The target is a Bacillus cereus group protein annotated as "group-specific protein", and the sequence used here may be just one domain of it. The site combines a helical stretch with neighbouring strands and loops, and the binder is a nanobody. Everything that follows is computed rather than measured: models supply the structures, and effects on binding are predicted by assessing those modelled interfaces.

Target sequence: MEIEALIVQPKEDVLICNLPCTLEVFEGVLGGNVSLMDLPYGYVLICKENKGKQINKVILKRNIEDTFIVVKKDGETGSVMGVKEEKDLLVDIFSKEHIVEEDFDVLVNVLC

Starting nanobody: EVQLVESGGGLVQAGGSLRLSCVASGITIGDSLLAWYRQPPGNERDWVATIHEDFTRYADSVKGRFTVSRDNAKNTLYLQMNSLEPEDTATYYCWDGTANIWGQGTLVTVSS

Backbone model:
């Protein structure tokens, strides 16, 4: 099963990619073991567990280093799932260098 | 039968170059998330590079020296390795993350 996810690399445009929804694939994209960070509105940031070499973004007052993936979490099962029609808004959010909680508020009118 | 077969490994002096190939059969690699890993003697398997569509990503230790690419017409994944160092000595494996299959590996030995 494939999902649409954002891939956010330092100093690169945000990409939307179709990925198999498996731990092995996320580890292959990121090059190592992964950890998860919850984001507003049920989104999840997947990043490499080890310290990165290069600061990518500042998100919710945290330095996020190296490449990361953005996906959504199913509210009922807690399982990872793809982003949907709001993906272009997500690209706009994650194109910023500093991302605060209020930046996600553009999603409210699409998600209702 | 689904297979990945690596080739192009060998003995090379430091500063030299090699091009590794990974030929897929039984599957089409065009849409796959593909990666190279390497296992240095007596060590764990380390991630080297990933390619998915036009997305590429490299381990810091090889960035600027290695280039991953693919040729969909030949159903083949490549790793161009330049400016080789003794620390690059390892068995190199290709991985298809979409099918979750590994090749058998090809040995690269870099002498000083």
């Amino acid at each position: 099963m494939e999902i649409e996810a954002l891939i956010v690399q330092p100093k690169e445009d945000v990409l939307i990619c179709n990925l198999p929804c498996t731990l092995e694939v996320f580890e292959g994209v990121l090059g190592g073991n992964v950890s998860l960070m919850d984001l507003p509105y049920g989104y999840v940031l997947i990043c490499k567990e080890n310290k990165g070499k290069q600061i990518n973004k500042v998100i919710l007052k945290r330095n996020i280093e190296d490449t990361f993936i953005v996906v959504k979490k199913d509210g009922e099962t807690g399982s990872v799932m793809g982003v949907k029609e709001e993906k272009d808004l997500l690209v706009d959010i994650f194109s910023k260098e500093h991302i605060v909680e209020e930046d996600f508020d553009v999603l409210v009118n699409v998600l209702c | 039968e689904v297979q990945l077969v690596e080739s192009g490994g060998g003995l090379v002096q430091a500063g030299g170059s090699l091009r590794l190939s990974c030929v897929a059969s039984g599957i089409t690699i065009g849409d796959s998330l593909l990666a190279w890993y390497r296992q240095p003697p007596g060590n764990e398997r380390d991630w080297v590079a990933t390619i998915h569509e036009d997305f590429t990503r490299y381990a810091d230790s090889v960035k600027g020296r290695f280039t991953v690419s693919r040729d969909n017409a030949k159903n083949t994944l490549y790793l161009q390795m330049n400016s080789l160092e003794p620390e690059d000595t390892a068995t190199y494996y290709c991985w298809d993350g979409t099918a979750n299959i590994w090749g058998q590996g090809t040995l690269v030995t870099v002498s000083s």

We number each chain sequentially, without a special antibody scheme. At the start, the nanobody's Leu33, in CDR1, rests against target Val29. In CDR2, Thr50, His52 and Arg57 hydrogen-bond to the target's backbone, while Phe55 lies among target Ile7, Gln9, Leu15 and Val29. In CDR3, Trp95 meets the target helix at Glu24 and Gly28, and Thr98 touches target Pro20.

Each trial makes swaps in the working design, our best so far. Swapped residues always belong to the nanobody.

## Trial 1

We begin with Leu33Tyr, Phe55Leu and Thr98Asp, a combination predicted to be severely damaging. The model cannot place the variant reliably, so we have no new contacts to read. Plausibly, tyrosine crowds target Val29, leucine covers less of the hydrophobic patch, or aspartate's charge sits poorly beside target Pro20. We keep the starting design.

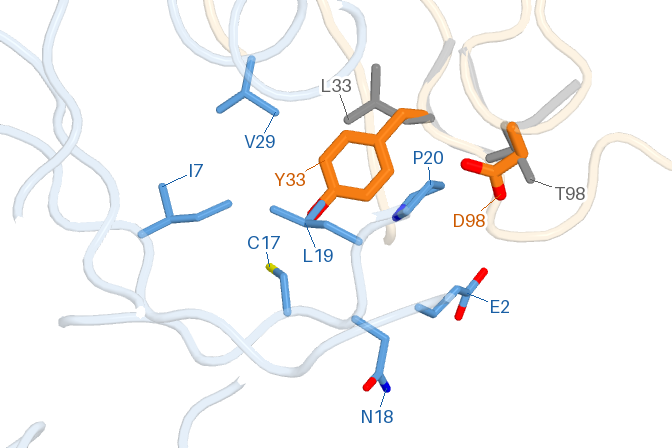
Leu33Tyr and Thr98Asp are laid onto the earlier pose near target Pro20 and Val29, with old side chains gray, new ones orange and target residues blue. Dashes in these pictures mark polar contacts in a single prediction; the text goes by what most predictions agree on, which may be fewer bonds.

## Trial 2

Trp95His and Thr98Asn, both in CDR3, are predicted to improve binding greatly. Histidine gives up tryptophan's contacts with the target helix, while asparagine stays against target Pro20. Elsewhere, Leu33 gains target Gly28, Asp54 gains Cys17 and Asn100 gains Glu24, although Phe55 loses Gln9. The nanobody may be settling differently, but we cannot credit either swap alone. Both enter the working design.

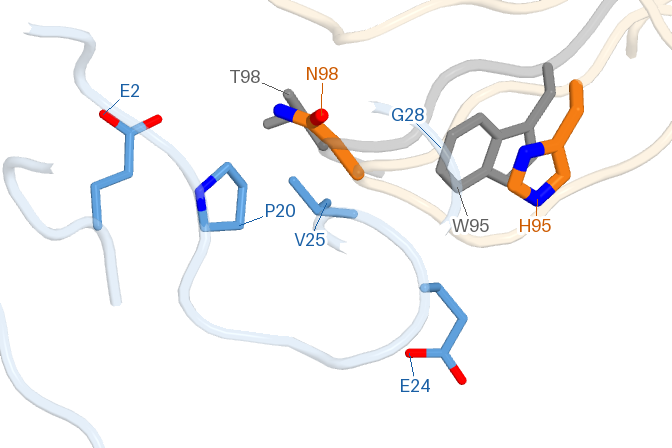
Thr98Asn and Trp95His appear with target Glu2, Pro20, Glu24 and Gly28.

## Trial 3

With Asp54Glu and Arg57Asn in CDR2, the nanobody is predicted to bind more tightly. The longer acid at 54 touches target Leu15 instead of Cys17. Asparagine surrenders most of arginine's contacts, including a salt bridge to target Asp66, but keeps the hydrogen bond to the Val29 backbone.

Meanwhile, Phe55 trades target Cys17 for Ile7 and Gln9, and Thr56's backbone bonds to Gln9. Perhaps a shorter residue at 57 lets the loop seat better. We carry both swaps forward.

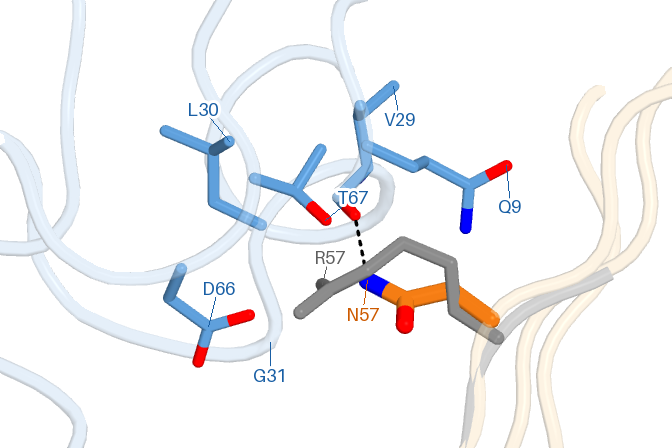
Arg57Asn is shown with target Gln9, Val29, Leu30, Asp66 and Thr67.

## Trial 4

For Thr50Arg with Asn57Gln, the predicted effect is strongly negative. The nanobody adopts a different pose. Arg50 lies against target Ile7 and Leu15 and bonds to Gln9, while Gln57 bonds to the backbone of Ile7 and Asp13. These replace the old bonds to the Gly28 and Val29 backbone, suggesting that the original geometry matters more than simply making contacts. Neither swap stays.

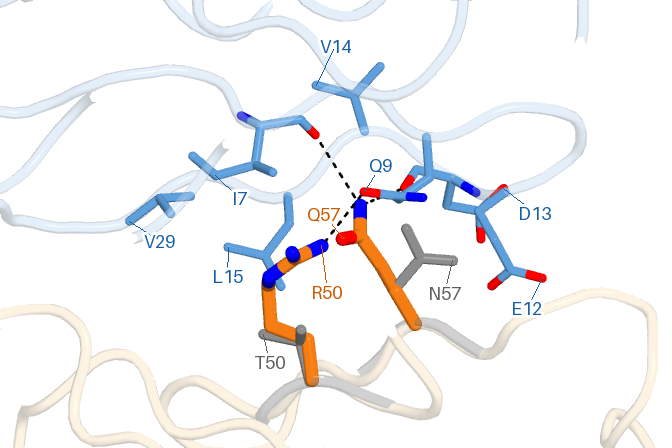
Asn57Gln and Thr50Arg are drawn near target Ile7, Gln9, Asp13 and Leu15, with the old binder laid onto the new pose.

## Trial 5

Leu34Asn, His52Asn and Thr56Pro are together predicted to impair binding severely. No dependable pose emerges. His52 normally lies against target Cys17 and Leu19 and bonds to the Asn18 backbone, a fit that asparagine may not reproduce. Proline could distort the backbone that bonds to target Gln9, and Leu34, which has no stable target contact, may support the fold. We discard all three.

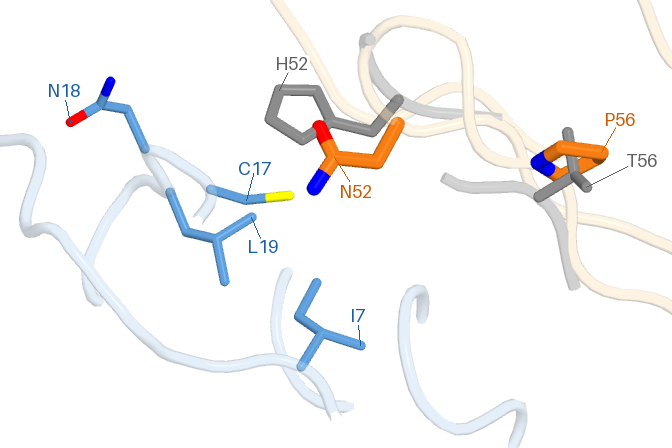
His52Asn and Thr56Pro are superimposed on the earlier pose beside target Ile7, Cys17, Asn18 and Leu19.

## Trial 6

Next come Leu33Ile and Asn98Tyr, and the variant is predicted to bind much more weakly. Isoleucine touches target Val25 in place of Gly28 and Val29, and Asn100 loses target Glu24. Tyrosine keeps target Pro20 and even adds a hydrogen bond to Glu2. The changed branching or added bulk may shift the fit against the helix. The working design stands.

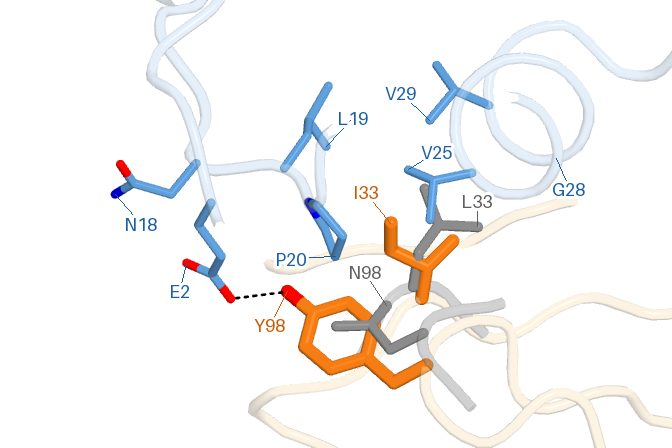
Leu33Ile and Asn98Tyr are seen with target Glu2, Pro20, Val25, Gly28 and Val29.

## Trial 7

His52Leu, Asn98Met and Asn100Arg have a negative predicted effect. Leucine still touches target Cys17 and Leu19, but its side chain cannot hydrogen-bond to the Asn18 backbone. Methionine retains target Pro20, and arginine turns a hydrogen bond with Glu24 into a salt bridge. Thr50 also stops resting against target Gly28. The new charge pair apparently fails to repay these losses, and we keep none of the swaps.

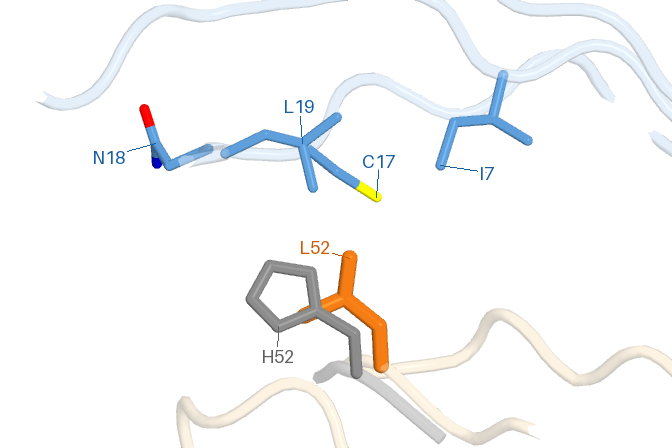
His52Leu is shown beside target Cys17, Asn18 and Leu19.

## Trial 8

Phe55Val with Asn57Ala is predicted to be highly damaging. The model finds no convincing placement. Valine probably cannot span the surface that the ring covers, across target Ile7, Gln9, Leu15, Val29 and Thr67, and alanine has no polar side chain to offer the Val29 backbone. Either loss might suffice, and both swaps are dropped.

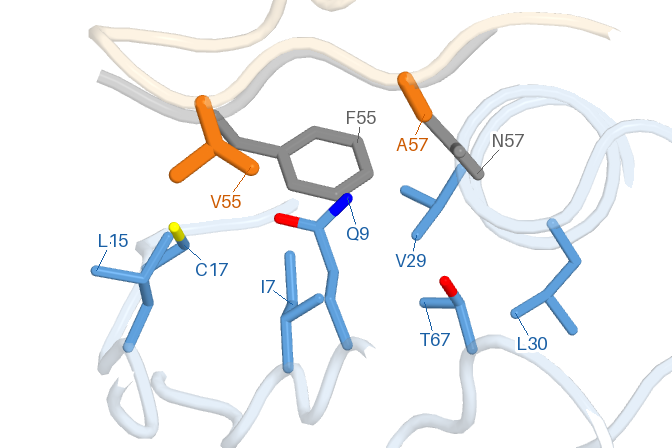
Phe55Val and Asn57Ala are overlaid on the earlier pose near target Ile7, Gln9, Leu15 and Val29.

## Trial 9

The predicted effect of Leu33Ala, Thr50Pro and Asn98Pro is a large negative one. Ala33 moves from target Gly28 and Val29 to Val25, and Pro98 touches Val25 as well as Pro20. Pro50 loses threonine's hold on Gly28, and the unchanged His52 loses Cys17, Asn18 and Leu19.

Trp47 gains a bond to the target's Gly28 backbone, but Asp31 comes close to the like-charged target Glu2. Dislodging CDR2 is a plausible cost here. We leave the working design alone.

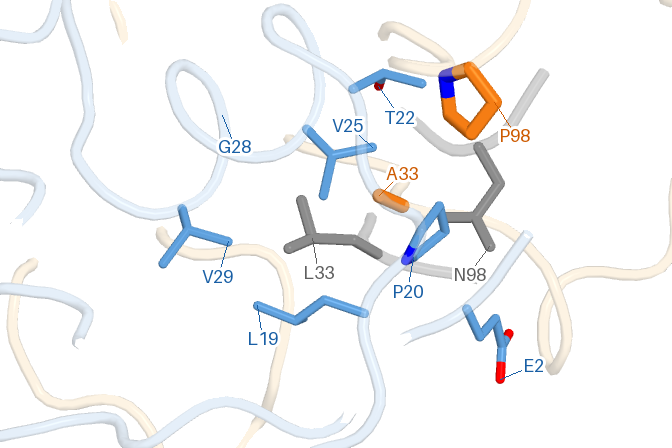
Asn98Pro and Leu33Ala appear with target Pro20, Val25, Gly28 and Val29.

## Trial 10

With Leu33Phe and Thr50Gln, binding is predicted to be much weaker. The pose is too uncertain to interpret. Both original residues touch target Gly28, where the lack of a side chain allows a close approach, so larger replacements may hold the nanobody away from the helix. Neither is retained.

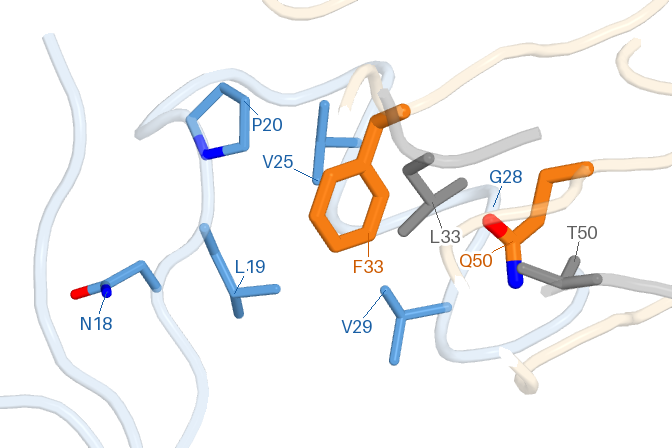
Leu33Phe and Thr50Gln are drawn with target Val25, Gly28 and Val29.

## Trial 11

Gly30Ser and Asp31Thr in CDR1, together with His95Trp, are predicted to be advantageous. Positions 30 and 31 make no stable target contact before or after. The restored tryptophan lies against target Glu24 and Val25, and framework Trp47 bonds to the Gly28 backbone, while Leu33 and Asn100 lose their helix contacts.

The broad ring may cover the helix better, and removing a negative charge may suit this acidic target. Histidine, then, is not required for the gain seen in trial 2. All three swaps join the working design.

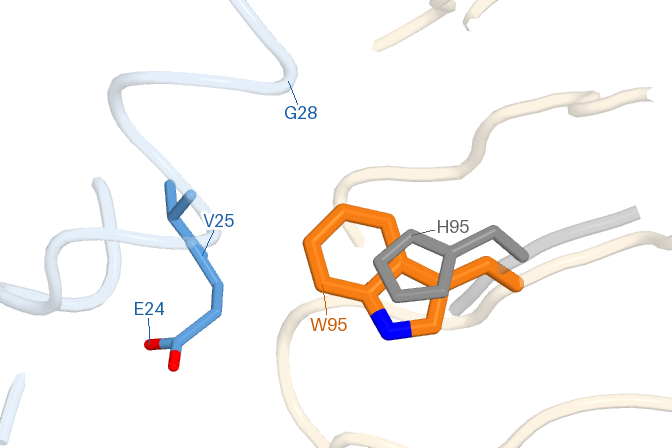
His95Trp is shown with target Glu24, Val25 and Gly28.

## Trial 12

His52Asn, Thr56Pro and Asn57Ile are predicted to impair binding heavily. We get no trustworthy pose. The swaps alter the residues that hydrogen-bond to target Asn18, Gln9 and Val29, respectively. The first two also occur together in trial 5, which casts suspicion on that pair without separating them. We set this variant aside.

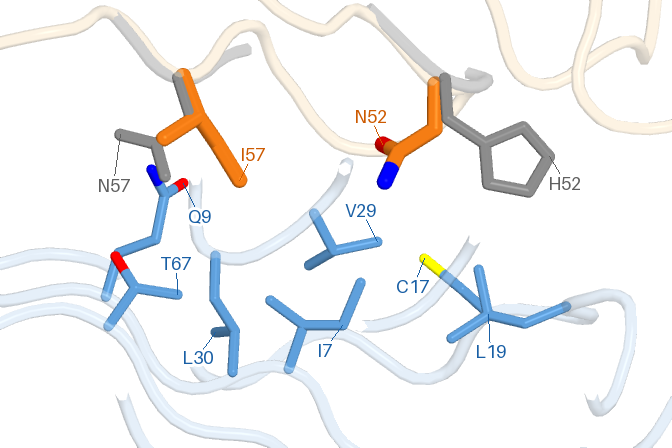
Asn57Ile and His52Asn are placed on the earlier pose near target Cys17, Leu19, Val29 and Leu30.

## Trial 13

Thr56Ile, Asn98Thr and Asn100Glu are predicted to be tolerated, with essentially no change. Isoleucine preserves the bond to target Gln9, as we might expect for a bond made through the nanobody's backbone. Threonine keeps target Pro20 but loses the hydrogen bond that Asn98 by now makes to Glu2. Position 100 stays clear of the target. With nothing gained, the working design remains.

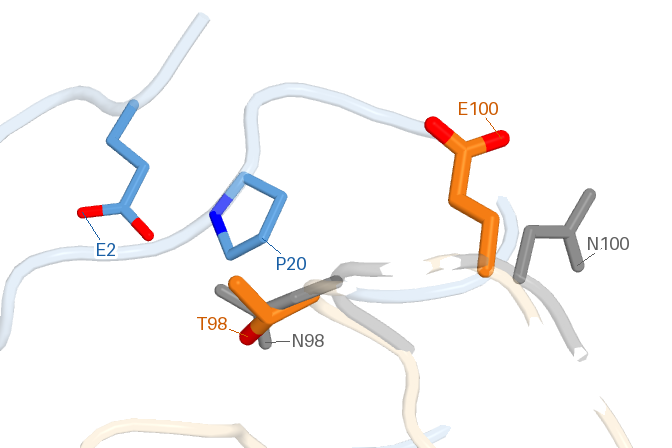
Asn98Thr and Asn100Glu appear with target Glu2 and Pro20.

## Trial 14

Combining His52Tyr, Glu54Asp and Asn98Thr is predicted to be very damaging. Tyrosine keeps histidine's contacts with target Cys17, Asn18 and Leu19, neither acid at 54 holds a target contact, and threonine again loses Glu2. The contacts do not explain so large a drop. Since Asp54 and Thr98 each occur in better-faring designs, tyrosine's bulk is a suspect, though an unproven one. Nothing carries forward.

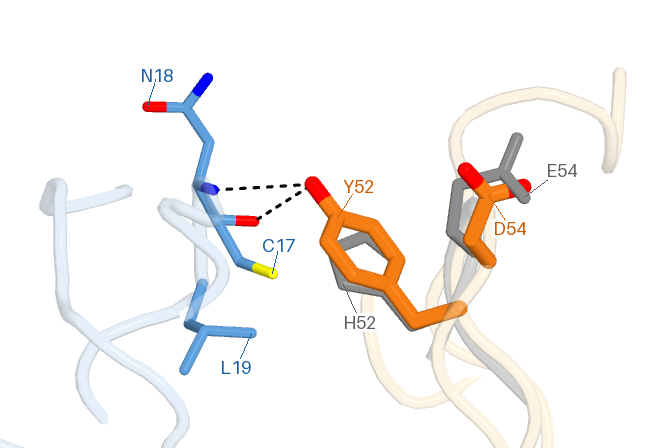
His52Tyr and Glu54Asp are seen with target Cys17, Asn18 and Leu19.

## Trial 15

Given Thr56Ser and Gly97Asp, the nanobody is predicted to bind far more weakly. Serine maintains the backbone bond to target Gln9. Glycine only grazes target Pro20 and Val25, whereas aspartate presses against Val25. Trp95 then loses Val25, and Asn98 loses both Glu2 and Pro20. A charged side chain against this nonpolar surface probably displaces CDR3. We keep neither swap.

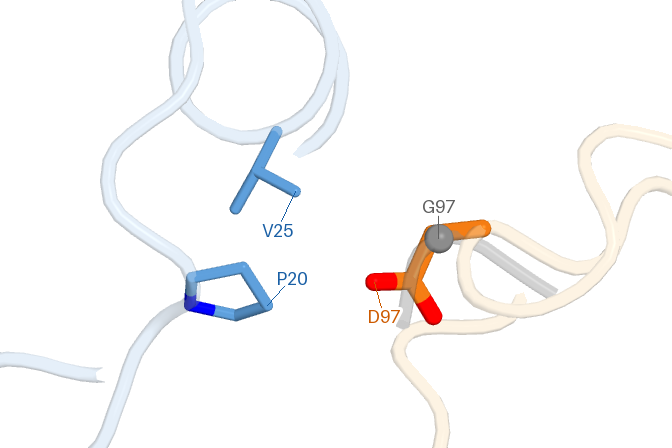
Gly97Asp is drawn beside target Pro20 and Val25.

## Trial 16

For Asn57Thr and Trp95Lys, the predicted effect is sharply negative. The model settles on no reliable arrangement. Threonine may be too short to bond to the target's Val29 backbone. Lysine could in principle pair with target Glu24, but offers no broad face for Val25. Histidine is accommodated at 95 in earlier designs, so losing tryptophan need not be the cause. Both swaps are left out.

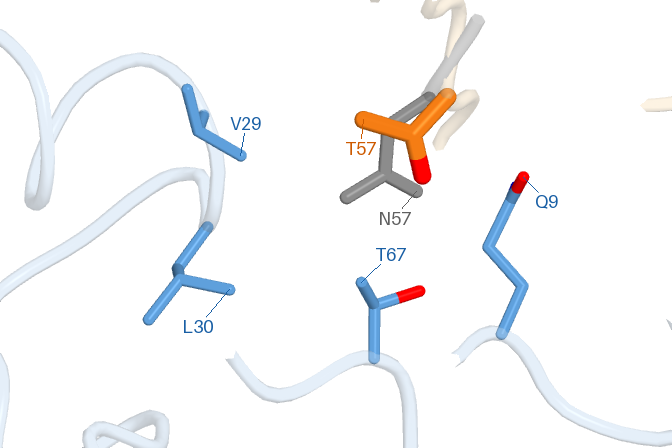
Asn57Thr is shown with target Gln9, Val29, Leu30 and Thr67.

## What this target wants

The best design overall comes from trial 11, and it is predicted to bind far more tightly than the start, with a confidently modelled interface. It carries Gly30Ser, Asp31Thr, Asp54Glu, Arg57Asn and Thr98Asn.

Final nanobody: EVQLVESGGGLVQAGGSLRLSCVASGITISTSLLAWYRQPPGNERDWVATIHEEFTNYADSVKGRFTVSRDNAKNTLYLQMNSLEPEDTATYYCWDGNANIWGQGTLVTVSS

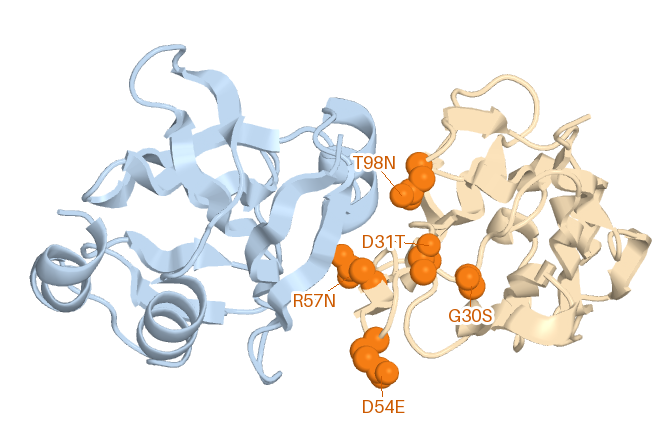
The whole final complex shows the target in pale blue and the nanobody in pale orange, with side chains that differ from the start as orange spheres.

The predictions favor a CDR2 that hydrogen-bonds to the target's backbone through modestly sized polar residues: Thr50 to Gly28, His52 to Asn18 and Asn57 to Val29. They also favor rings against the neighbouring surfaces, with Phe55 on target Ile7, Gln9 and Val29, Trp47 on Gly31, and Trp95 on Glu24 and Val25. Position 56 reaches target Gln9 through its backbone and allows some side-chain variety. At 98, a small neutral polar residue suits the space by target Pro20, with asparagine also reaching Glu2.

Because the swaps come in groups, the warnings remain inferences. The predictions favor keeping Leu33 and Gly97, and avoiding bulk at 50, a smaller side chain at 55, substitutes for His52 and proline in CDR2. Above all, they favor preserving CDR2's close fit to the target over adding a salt bridge or hydrogen bond at its expense.